A single aspartate, negatively charged and set in a helix, stands at one side of the site this tutorial explores. Loops and strands around it offer mostly proline, valine, leucine and glycine, with an arginine further off. The target is an SCO family protein from Actinomycetes, and the binder is a nanobody. The structures and the binding effects described here are all computed predictions; none has been measured.

Target sequence: MSPVRALAATCAAALLLAGCGSGGASSAPAPAPSAEAFHGVEPDPVPERPAFVLRTTSGERYDFQAETRGRPTLLYFGYTNCPDECPTAMADISAALRSTPADLRDQVQVVFVTTDPDRDTPQILREWLDKFSTDYVGLVGTQAEVDLAQRNTGLTPAKKGGDVPTLPGRPNEHVHKPGTAPHTHDRPLGYGVGHANVIFAFDTRDRLPVLYPGGVRPADIAADLPLLAQGDAP
Starting nanobody: QVQLVESGGGLVQAGGSLRLSCAASGIRIRFYDMAWYRQDPGKQRALVARIGSDGSTDYDDSVKGRFTISRDNAKNTVHLQMNSLKPEDTAVYYCNALFKIYALDYWGQGTQVTVSS

Predicted structure:
Amino acid sequence: MSPVRALAATCAAALLLAGCGSGGASSAPAPAPSAEAFHGVEPDPVPERPAFVLRTTSGERYDFQAETRGRPTLLYFGYTNCPDECPTAMADISAALRSTPADLRDQVQVVFVTTDPDRDTPQILREWLDKFSTDYVGLVGTQAEVDLAQRNTGLTPAKKGGDVPTLPGRPNEHVHKPGTAPHTHDRPLGYGVGHANVIFAFDTRDRLPVLYPGGVRPADIAADLPLLAQGDAP
Amino acid sequence: QVQLVESGGGLVQAGGSLRLSCAASGIRIRFYDMAWYRQDPGKQRALVARIGSDGSTDYDDSVKGRFTISRDNAKNTVHLQMNSLKPEDTAVYYCNALFKIYALDYWGQGTQVTVSS
Repeated sequence: MSPVRALAATCAAALLLAGCGSGGASSAPAPAPSAEAFHGVEPDPVPERPAFVLRTTSGERYDFQAETRGRPTLLYFGYTNCPDECPTAMADISAALRSTPADLRDQVQVVFVTTDPDRDTPQILREWLDKFSTDYVGLVGTQAEVDLAQRNTGLTPAKKGGDVPTLPGRPNEHVHKPGTAPHTHDRPLGYGVGHANVIFAFDTRDRLPVLYPGGVRPADIAADLPLLAQGDAP
Repeated sequence: QVQLVESGGGLVQAGGSLRLSCAASGIRIRFYDMAWYRQDPGKQRALVARIGSDGSTDYDDSVKGRFTISRDNAKNTVHLQMNSLKPEDTAVYYCNALFKIYALDYWGQGTQVTVSS
């Protein structure tokens, strides 16, 4: 007994929303820019999680892509005889994870690949990593295997007694002398390894949304961990 | 998307000044080596000035003492102050951002600088 009353009121309200606004139908706003930014270097295009196979410090085969798939992952290439950069990077990772709630922290994998397999035996690497956490994965291999892992991750391989690896082919820029030169060159008692000082951060969608070069703070890494665990790339 | 947008180019008399600006979005320039390059017609791009993420600077010999590169990491901008301009400074000027460790290399679209005699 009241079908006519309801129809007239509904039609008028709907038309007023679209018609009176007229902008609602004819001028949809552009999508907002991403409000989220990582606190590191954000590659564009965003690379995928690299494929490489090495061995753990316990001698087990480790397929990086398969073992870390779907998990937030922090990857670092370094060596135990590194005087400053490598222990600083690992300490920053540990500090970031300690400041993170356990349910998020426990999702994050930390993987360290030696750039100096001649000196970093499985035992030496394991003992060194245990200073930071017993849960961090240490990877070893032949020099050729470690070089391939670096190339597949997007790095120029680390070099004994060399400068920090950079891309070739840049006009007057590709040969740069960074402040990371080794402390020794071709000496009987020791040598340095020129390696990239950067932490790779992978998300749950198997992408590399952010890199953390030297000078990124533990708080910056910690602030990004929720985004890495959600898989929300920019 | 990473974007580098140059501005401040134009026509100027010899002996005059211009200030080029590069506004970056999609990156935090504080991690990057920033640079200005120039391109003459039919030539490859050439470095004019560079400012490292550490604040170190380097200049092409032809512009030393006349040009000054600066960066403002809080505003995500880079500038090139160009003084005592000469007709041979006429070129398209490009902003560049480089993260040399991982092959991240970004370019702006360029801004024309024309110095009349």

Residues are numbered sequentially along each chain. The aspartate is the target's Asp220, and in the starting model the binder's Arg30 forms a salt bridge with it. Next to Arg30, Phe31 in CDR1 packs on the target's His39, Gly40, Val41, Pro213 and Val216. In CDR3, Tyr102 covers a greasy patch that includes Phe200 and Leu211, while Asp105 pairs with the target's Arg170. This start is the first reference; each candidate is compared with the reference of the moment and replaces it only if predicted to be better.

What if Tyr32 to Phe in CDR1 joins Asp105 to Glu and Tyr106 to Ser in CDR3?
Result: the candidate is predicted to be neutral, and the reference stays. Phe32 still packs on the target's Val41, as Tyr32 does. Glu105 loses the salt bridge with Arg170, and Ser106 loses the hydrogen bond and packing at Asp44. The pose shifts, but the contacts don't explain why these losses cost so little.

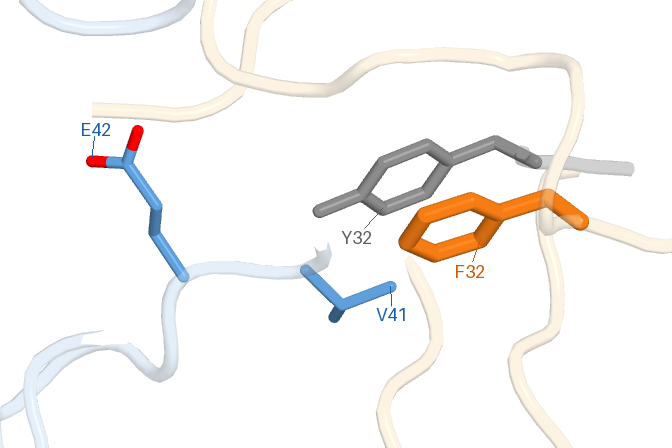
Binder Tyr32 to Phe near the target's Val41 and Glu42; old side chain gray, new one orange, target residues blue. In every panel, a dashed line is a polar contact in that particular model; a bond that most other predictions lack is treated as absent in the text.

Next come three CDR3 swaps: Phe99 to Thr, Ile101 to Tyr and Tyr102 to Arg. Can the loop rearrange around them?
Result: this set is disfavored by the calculation, so the reference is kept. Tyr101 takes over the patch around the target's Pro43, Pro47, Phe200 and Leu211 that Tyr102 covers in the reference, and Arg102 touches only Gly154. Thr99 keeps Val41 but loses Leu211 and Pro213, perhaps because it is smaller than phenylalanine. The three effects can't be separated.

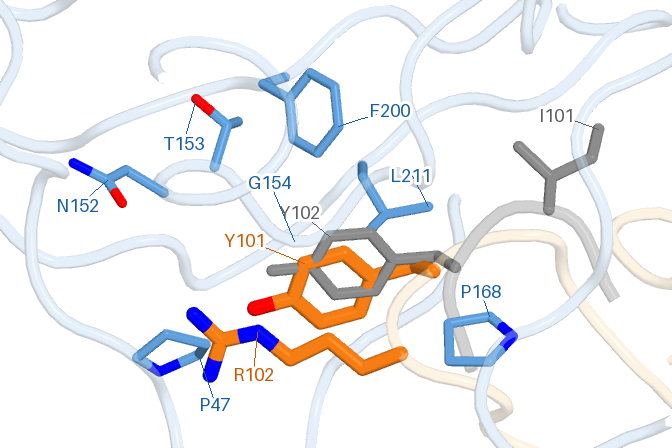
Binder Tyr102 to Arg and Ile101 to Tyr, with target residues including Thr153, Gly154, Phe200 and Leu211.

How does the interface respond to Arg30 to Gly in CDR1, Arg50 to Tyr in CDR2 and Leu98 to Ile in CDR3?
Result: predicted affinity decreases, and the reference holds. Gly30 has no charge to offer the target's Asp220, so the salt bridge disappears, a plausible part of the loss. Residue 50 makes no steady contact before or after, while Ile98 packs on Leu167 instead of Arg170.

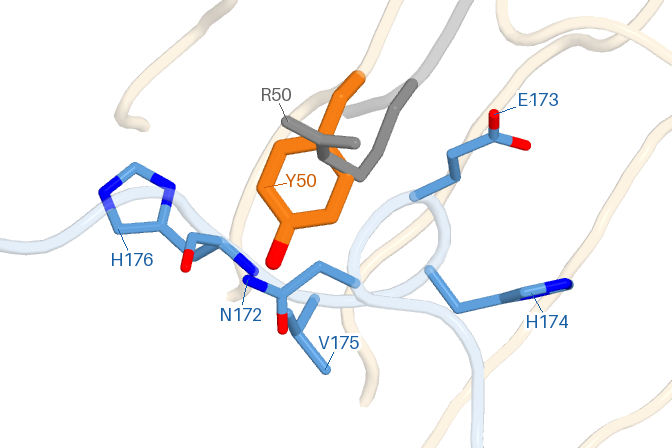
Binder Arg50 to Tyr, with the target's Asn172, Glu173, His174, Val175 and His176.

Consider Gly26 to Pro in CDR1, Ser53 to His in CDR2 and Leu98 to Tyr in CDR3. Do they help?
Result: the candidate is predicted to be beneficial and becomes the reference, carrying all three swaps. The contacts don't show why. None of the new side chains gains a steady partner, Leu98's packing on the target's Arg170 is lost, and so is the salt bridge from Asp105.

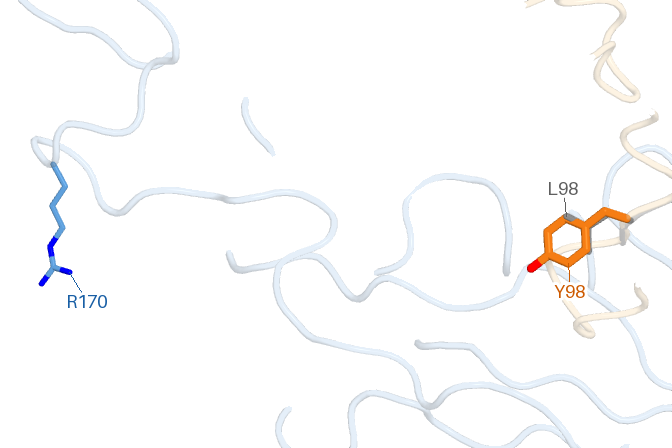
Binder Leu98 to Tyr near the target's Arg170.

Now a lone swap, Phe31 to Ala in CDR1. How much rests on that ring?
Result: it is predicted to be strongly deleterious, so the reference stays. Phe31 packs on the target's His39, Gly40, Val41, Pro213 and Val216. With alanine the model finds no reliable placement, so no new contacts can be read. Alanine is probably too small to fill the space left by the ring.

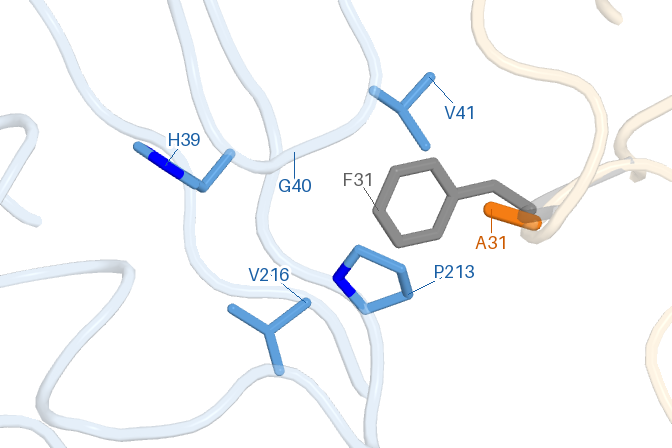
Binder Phe31 to Ala, laid onto the earlier design's pose, with the target's His39, Gly40, Val41, Pro213 and Val216.

The same position can keep its ring: Phe31 to Tyr, together with Asp33 to Asn and Met34 to Lys, all in CDR1. What follows?
Result: predicted affinity increases greatly, and all three swaps pass into the new reference. Tyr31 still packs on the target's His39, Gly40, Pro213 and Val216, and it adds packing and a hydrogen bond at Asp220 plus another to the backbone of Arg217. The added hydroxyl may account for those bonds. Asn33 and Lys34 touch nothing steadily, but the pose shifts and their share remains unknown.

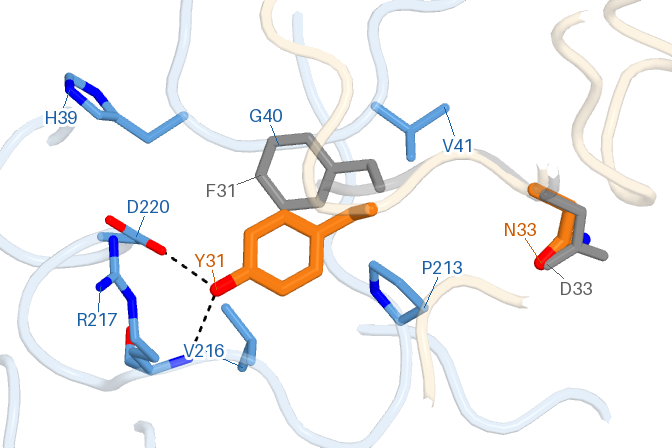
Binder Phe31 to Tyr and Asp33 to Asn, with target residues including His39, Pro213, Arg217 and Asp220.

Suppose Arg28 to Lys and Tyr31 to Asn in CDR1 are combined with Phe99 to Leu in CDR3. Are these gentler side chains tolerated?
Result: the calculation strongly disfavors them, and the reference is unchanged. Lys28 keeps only His39, losing Pro33 and the hydrogen bond to the backbone of Ala37. Asn31 gives up both contact with Asp220 and the bond to Arg217, and Leu99 loses Leu211. Asparagine's lack of a ring is one likely factor among several.

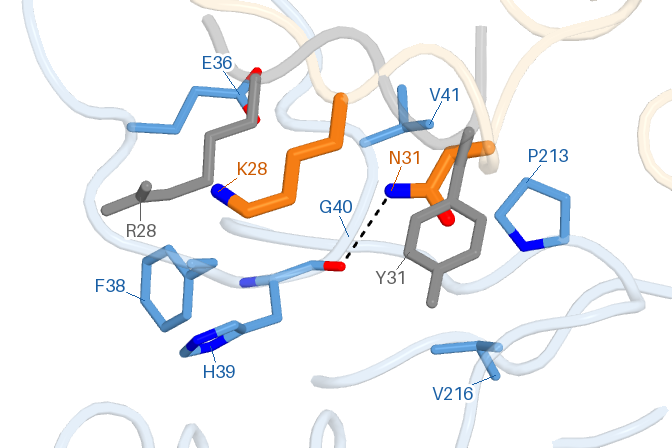
Binder Tyr31 to Asn and Arg28 to Lys, with target residues including Phe38, His39, Gly40 and Pro213.

What do Arg30 to Lys in CDR1 and Tyr98 to Phe and Phe99 to Gly in CDR3 do together?
Result: predicted affinity falls sharply; the reference remains. Lys30 loses the packing on the target's Arg217 and only grazes Asp220. Phe98 gains packing on Arg170. Gly99, with no side chain, can't replace phenylalanine's packing on Val41, Leu211 and Pro213, which probably contributes.

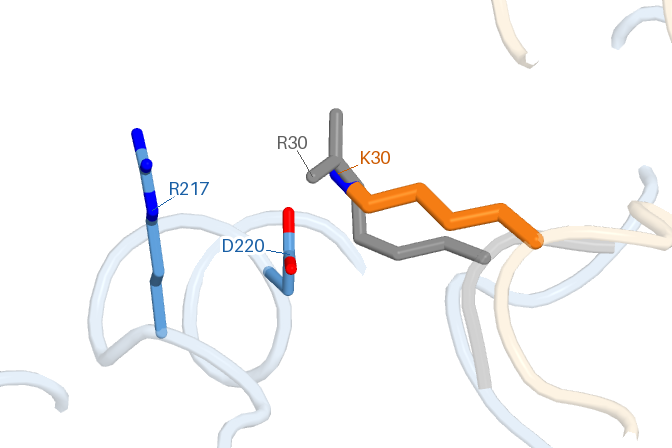
Binder Arg30 to Lys near the target's Arg217 and Asp220.

Three CDR3 swaps come next: Asn96 to Arg, Tyr98 to Phe and Tyr106 to Ala. Does the interface notice?
Result: it is predicted to make little difference, and the reference stays. In the reference, Asn96 and Tyr98 have no steady target contact and Tyr106 has only marginal ones with Glu42 and Asp44. The new residues have none either, so there may simply be little to lose.

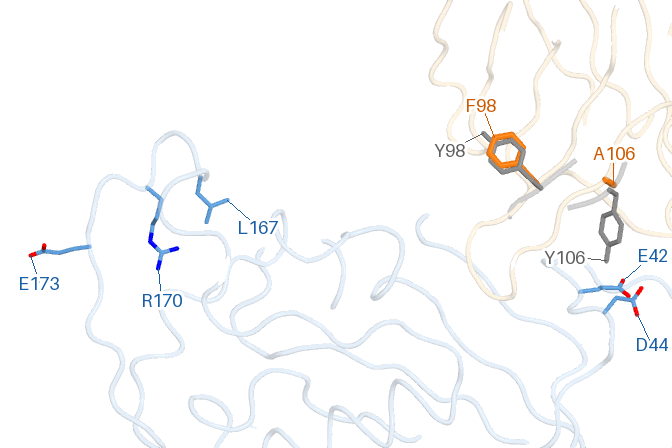
Binder Tyr98 to Phe and Tyr106 to Ala, with the target's Glu42, Asp44, Leu167, Arg170 and Glu173.

Tyr31 to Arg, made alone, puts a positive charge in CDR1 near Asp220. Is that a good trade?
Result: it is predicted to be highly deleterious, and the reference is retained. Arg31 doesn't engage Asp220. It forms a salt bridge with the target's Glu36 instead, bonds to the backbone of His39, and packs on His39, Gly40 and Val41. Pro213 and Val216 are lost, perhaps because a charged chain is a poor substitute for a ring there.

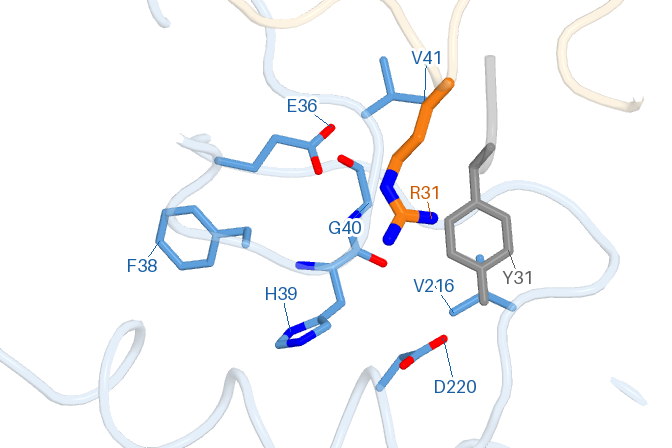
Binder Tyr31 to Arg, with target residues including Glu36, His39, Gly40 and Asp220.

And Tyr31 to Phe alone, which removes just the hydroxyl?
Result: predicted affinity decreases, though less severely than with arginine, and the reference stays. Phe31 still packs on the target's His39, Gly40, Pro213 and Asp220, but both hydrogen bonds, to Asp220 and to the backbone of Arg217, are gone. Their loss is the likeliest reason.

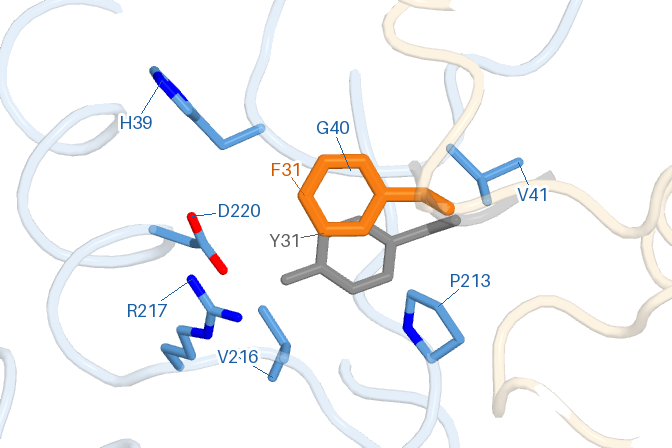
Binder Tyr31 to Phe, with target residues including His39, Pro213, Arg217 and Asp220.

What if Tyr31 to Phe is joined by Pro26 to Gly and Tyr32 to Phe, also in CDR1?
Result: the candidate is predicted to be deleterious, leaving the reference in place. Phe31 again lacks tyrosine's hydrogen bonds, which alone could explain the drop. Phe32 keeps Val41 but loses the bond to the backbone of Glu42, and Gly26 exchanges a backbone bond with Ser34 for one with Glu36. Any extra cost of these two can't be resolved.

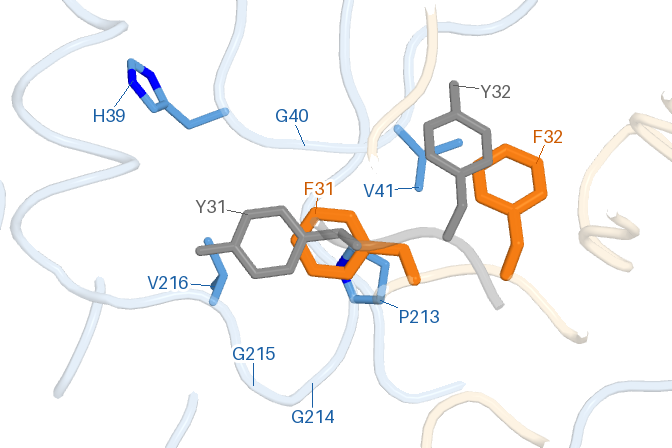
Binder Tyr31 to Phe and Tyr32 to Phe, with target residues including Gly40, Val41, Pro213 and Val216.

Can a very small change in CDR3, Ala103 to Gly, matter?
Result: it is favored by the calculation, and the swap is carried into a new reference. Residue 103 itself only grazes the target's Leu167 before and after. Elsewhere, Arg50 and Tyr98 gain packing on Glu173, while Tyr31 loses Gly40. The new contacts may help, but how glycine brings them about isn't shown.

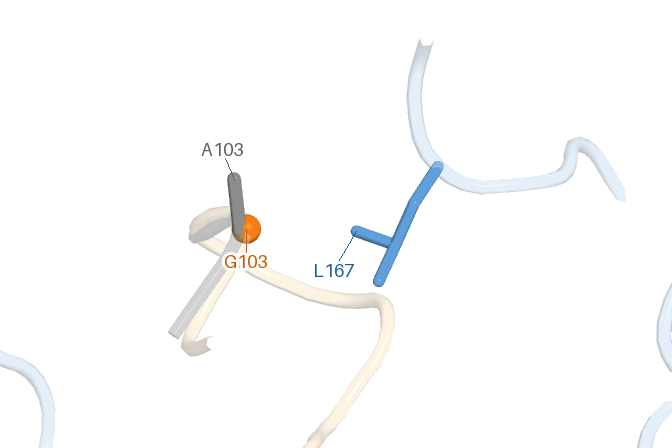
Binder Ala103 to Gly near the target's Leu167.

Try Arg28 to Trp in CDR1. Does more aromatic surface pay off?
Result: no; predicted affinity drops heavily and the reference stands. Arg28 packs on the target's Pro33, Ala37 and His39 and bonds to the backbone of Ala37. Trp28 packs on Phe38 and His39 only, and nearby contacts with Pro31, Ser34 and Arg217 vanish. Tryptophan is bulky and uncharged, which may suit this spot poorly.

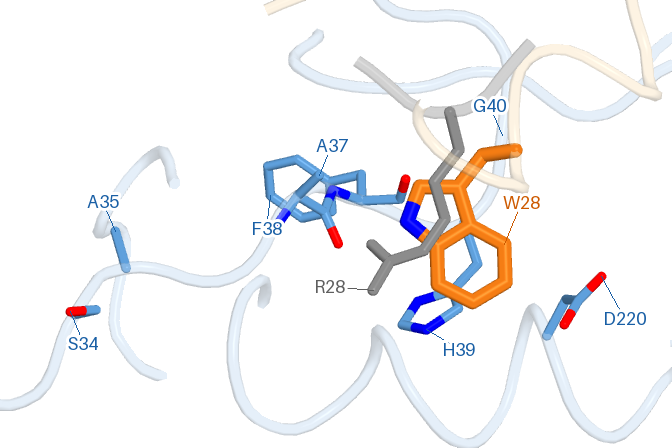
Binder Arg28 to Trp, with target residues including Ala37, Phe38, His39 and Asp220.

In CDR3, Tyr98 to Arg removes a ring that now packs on Leu167, Arg170 and Glu173. What is the price?
Result: essentially none is predicted, and the reference is kept. Arg98 makes no steady contact, possibly because the target's Arg170 carries the same charge. Hydrogen bonds from Tyr37 and Asn96 to Arg170 disappear too. Why all this counts for so little, the contacts don't say.

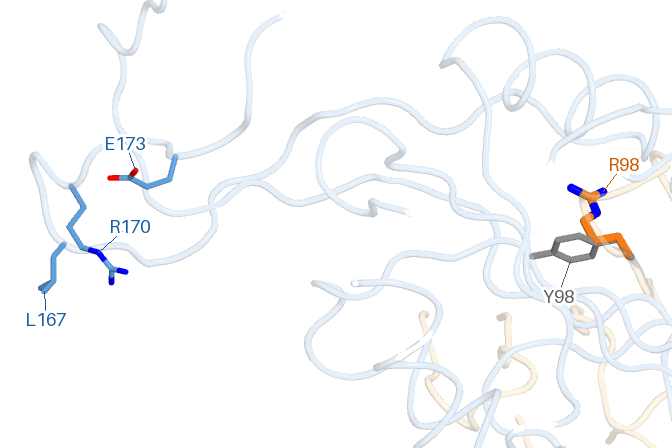
Binder Tyr98 to Arg, with the target's Leu167, Arg170 and Glu173.

How do Ile27 to Tyr and Tyr32 to His in CDR1 fare with Asn96 to Asp in CDR3?
Result: the set is predicted to be deleterious, so the reference remains. Tyr27 gains packing on the target's Glu42. His32 keeps Val41 but loses the bond to the backbone of Glu42, and Asp96 loses the one to Arg170. The lost bond at Tyr32 may contribute, but no swap is isolated.

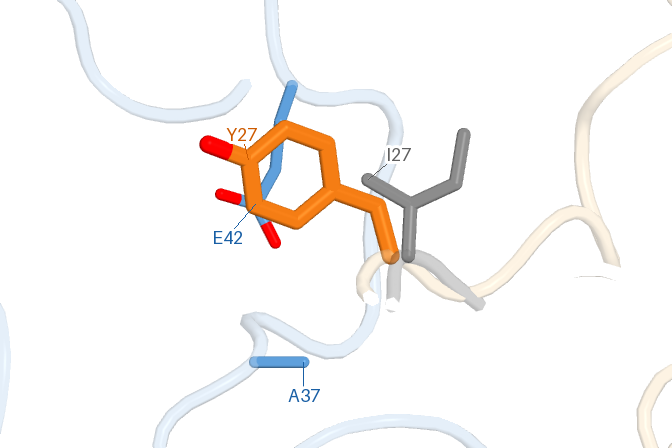
Binder Ile27 to Tyr near the target's Ala37 and Glu42.

Finally for position 31, what does a negative charge do? The swap is Tyr31 to Asp, alone.
Result: it is strongly disfavored by the calculation, and the reference stays. Asp31 bonds to the backbone of the target's Gly40 and packs on Gly40 and Val41, but gives up His39, Pro213, Val216, Arg217 and Asp220. Repulsion between its charge and that of Asp220 is a plausible reason.

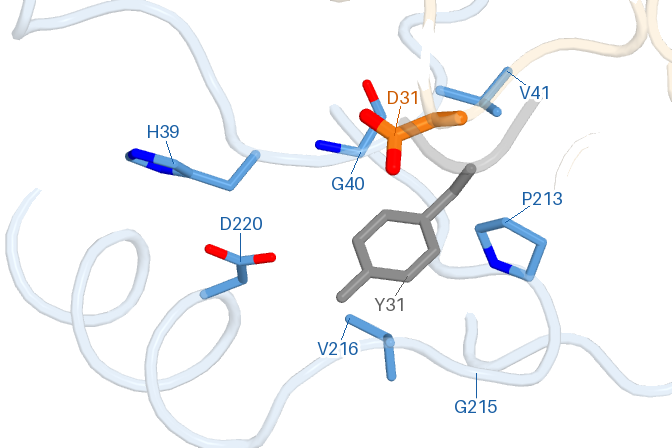
Binder Tyr31 to Asp, with target residues including His39, Gly40, Pro213 and Asp220.

The overall best is therefore the reference set by Ala103 to Gly. It combines that swap with Gly26 to Pro, Phe31 to Tyr, Asp33 to Asn, Met34 to Lys, Ser53 to His and Leu98 to Tyr, and its predicted affinity is far higher than the start's.

Best design: QVQLVESGGGLVQAGGSLRLSCAASPIRIRYYNKAWYRQDPGKQRALVARIGHDGSTDYDDSVKGRFTISRDNAKNTVHLQMNSLKPEDTAVYYCNAYFKIYGLDYWGQGTQVTVSS

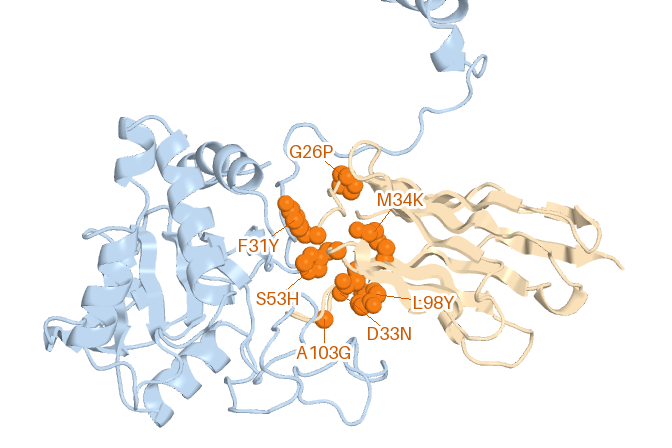
The whole complex, target pale blue and binder pale orange, with side chains that differ from the start as orange spheres.

What does this target want from a binder? Above all, the predictions favor tyrosine at position 31: a ring against His39, Pro213 and Val216, with a hydroxyl near Asp220 and Arg217. Phenylalanine is second best; alanine, arginine and aspartate are heavily penalized, and asparagine appears only in a failing set. Arginine suits position 28, where tryptophan alone is costly and lysine is untested by itself. Arginine also looks preferable at 30, though glycine and lysine were tried only in combinations.

In CDR3, a large aromatic at 99 seems to suit Val41, Leu211 and Pro213, since threonine, leucine and glycine each belong to disfavored sets. Keeping Tyr102 on the patch around Phe200 is sensible too, on the evidence of one mixed candidate. Glycine is favored at 103. Position 98 is forgiving, and contacts with Arg170 seem to add little. At 32, an aromatic ring keeps Val41, but the value of tyrosine's hydroxyl is unsettled. The shares of Pro26, Asn33, Lys34 and His53 are unresolved as well. The main things to avoid are a small or charged residue at 31 and trading away the arginine at 28.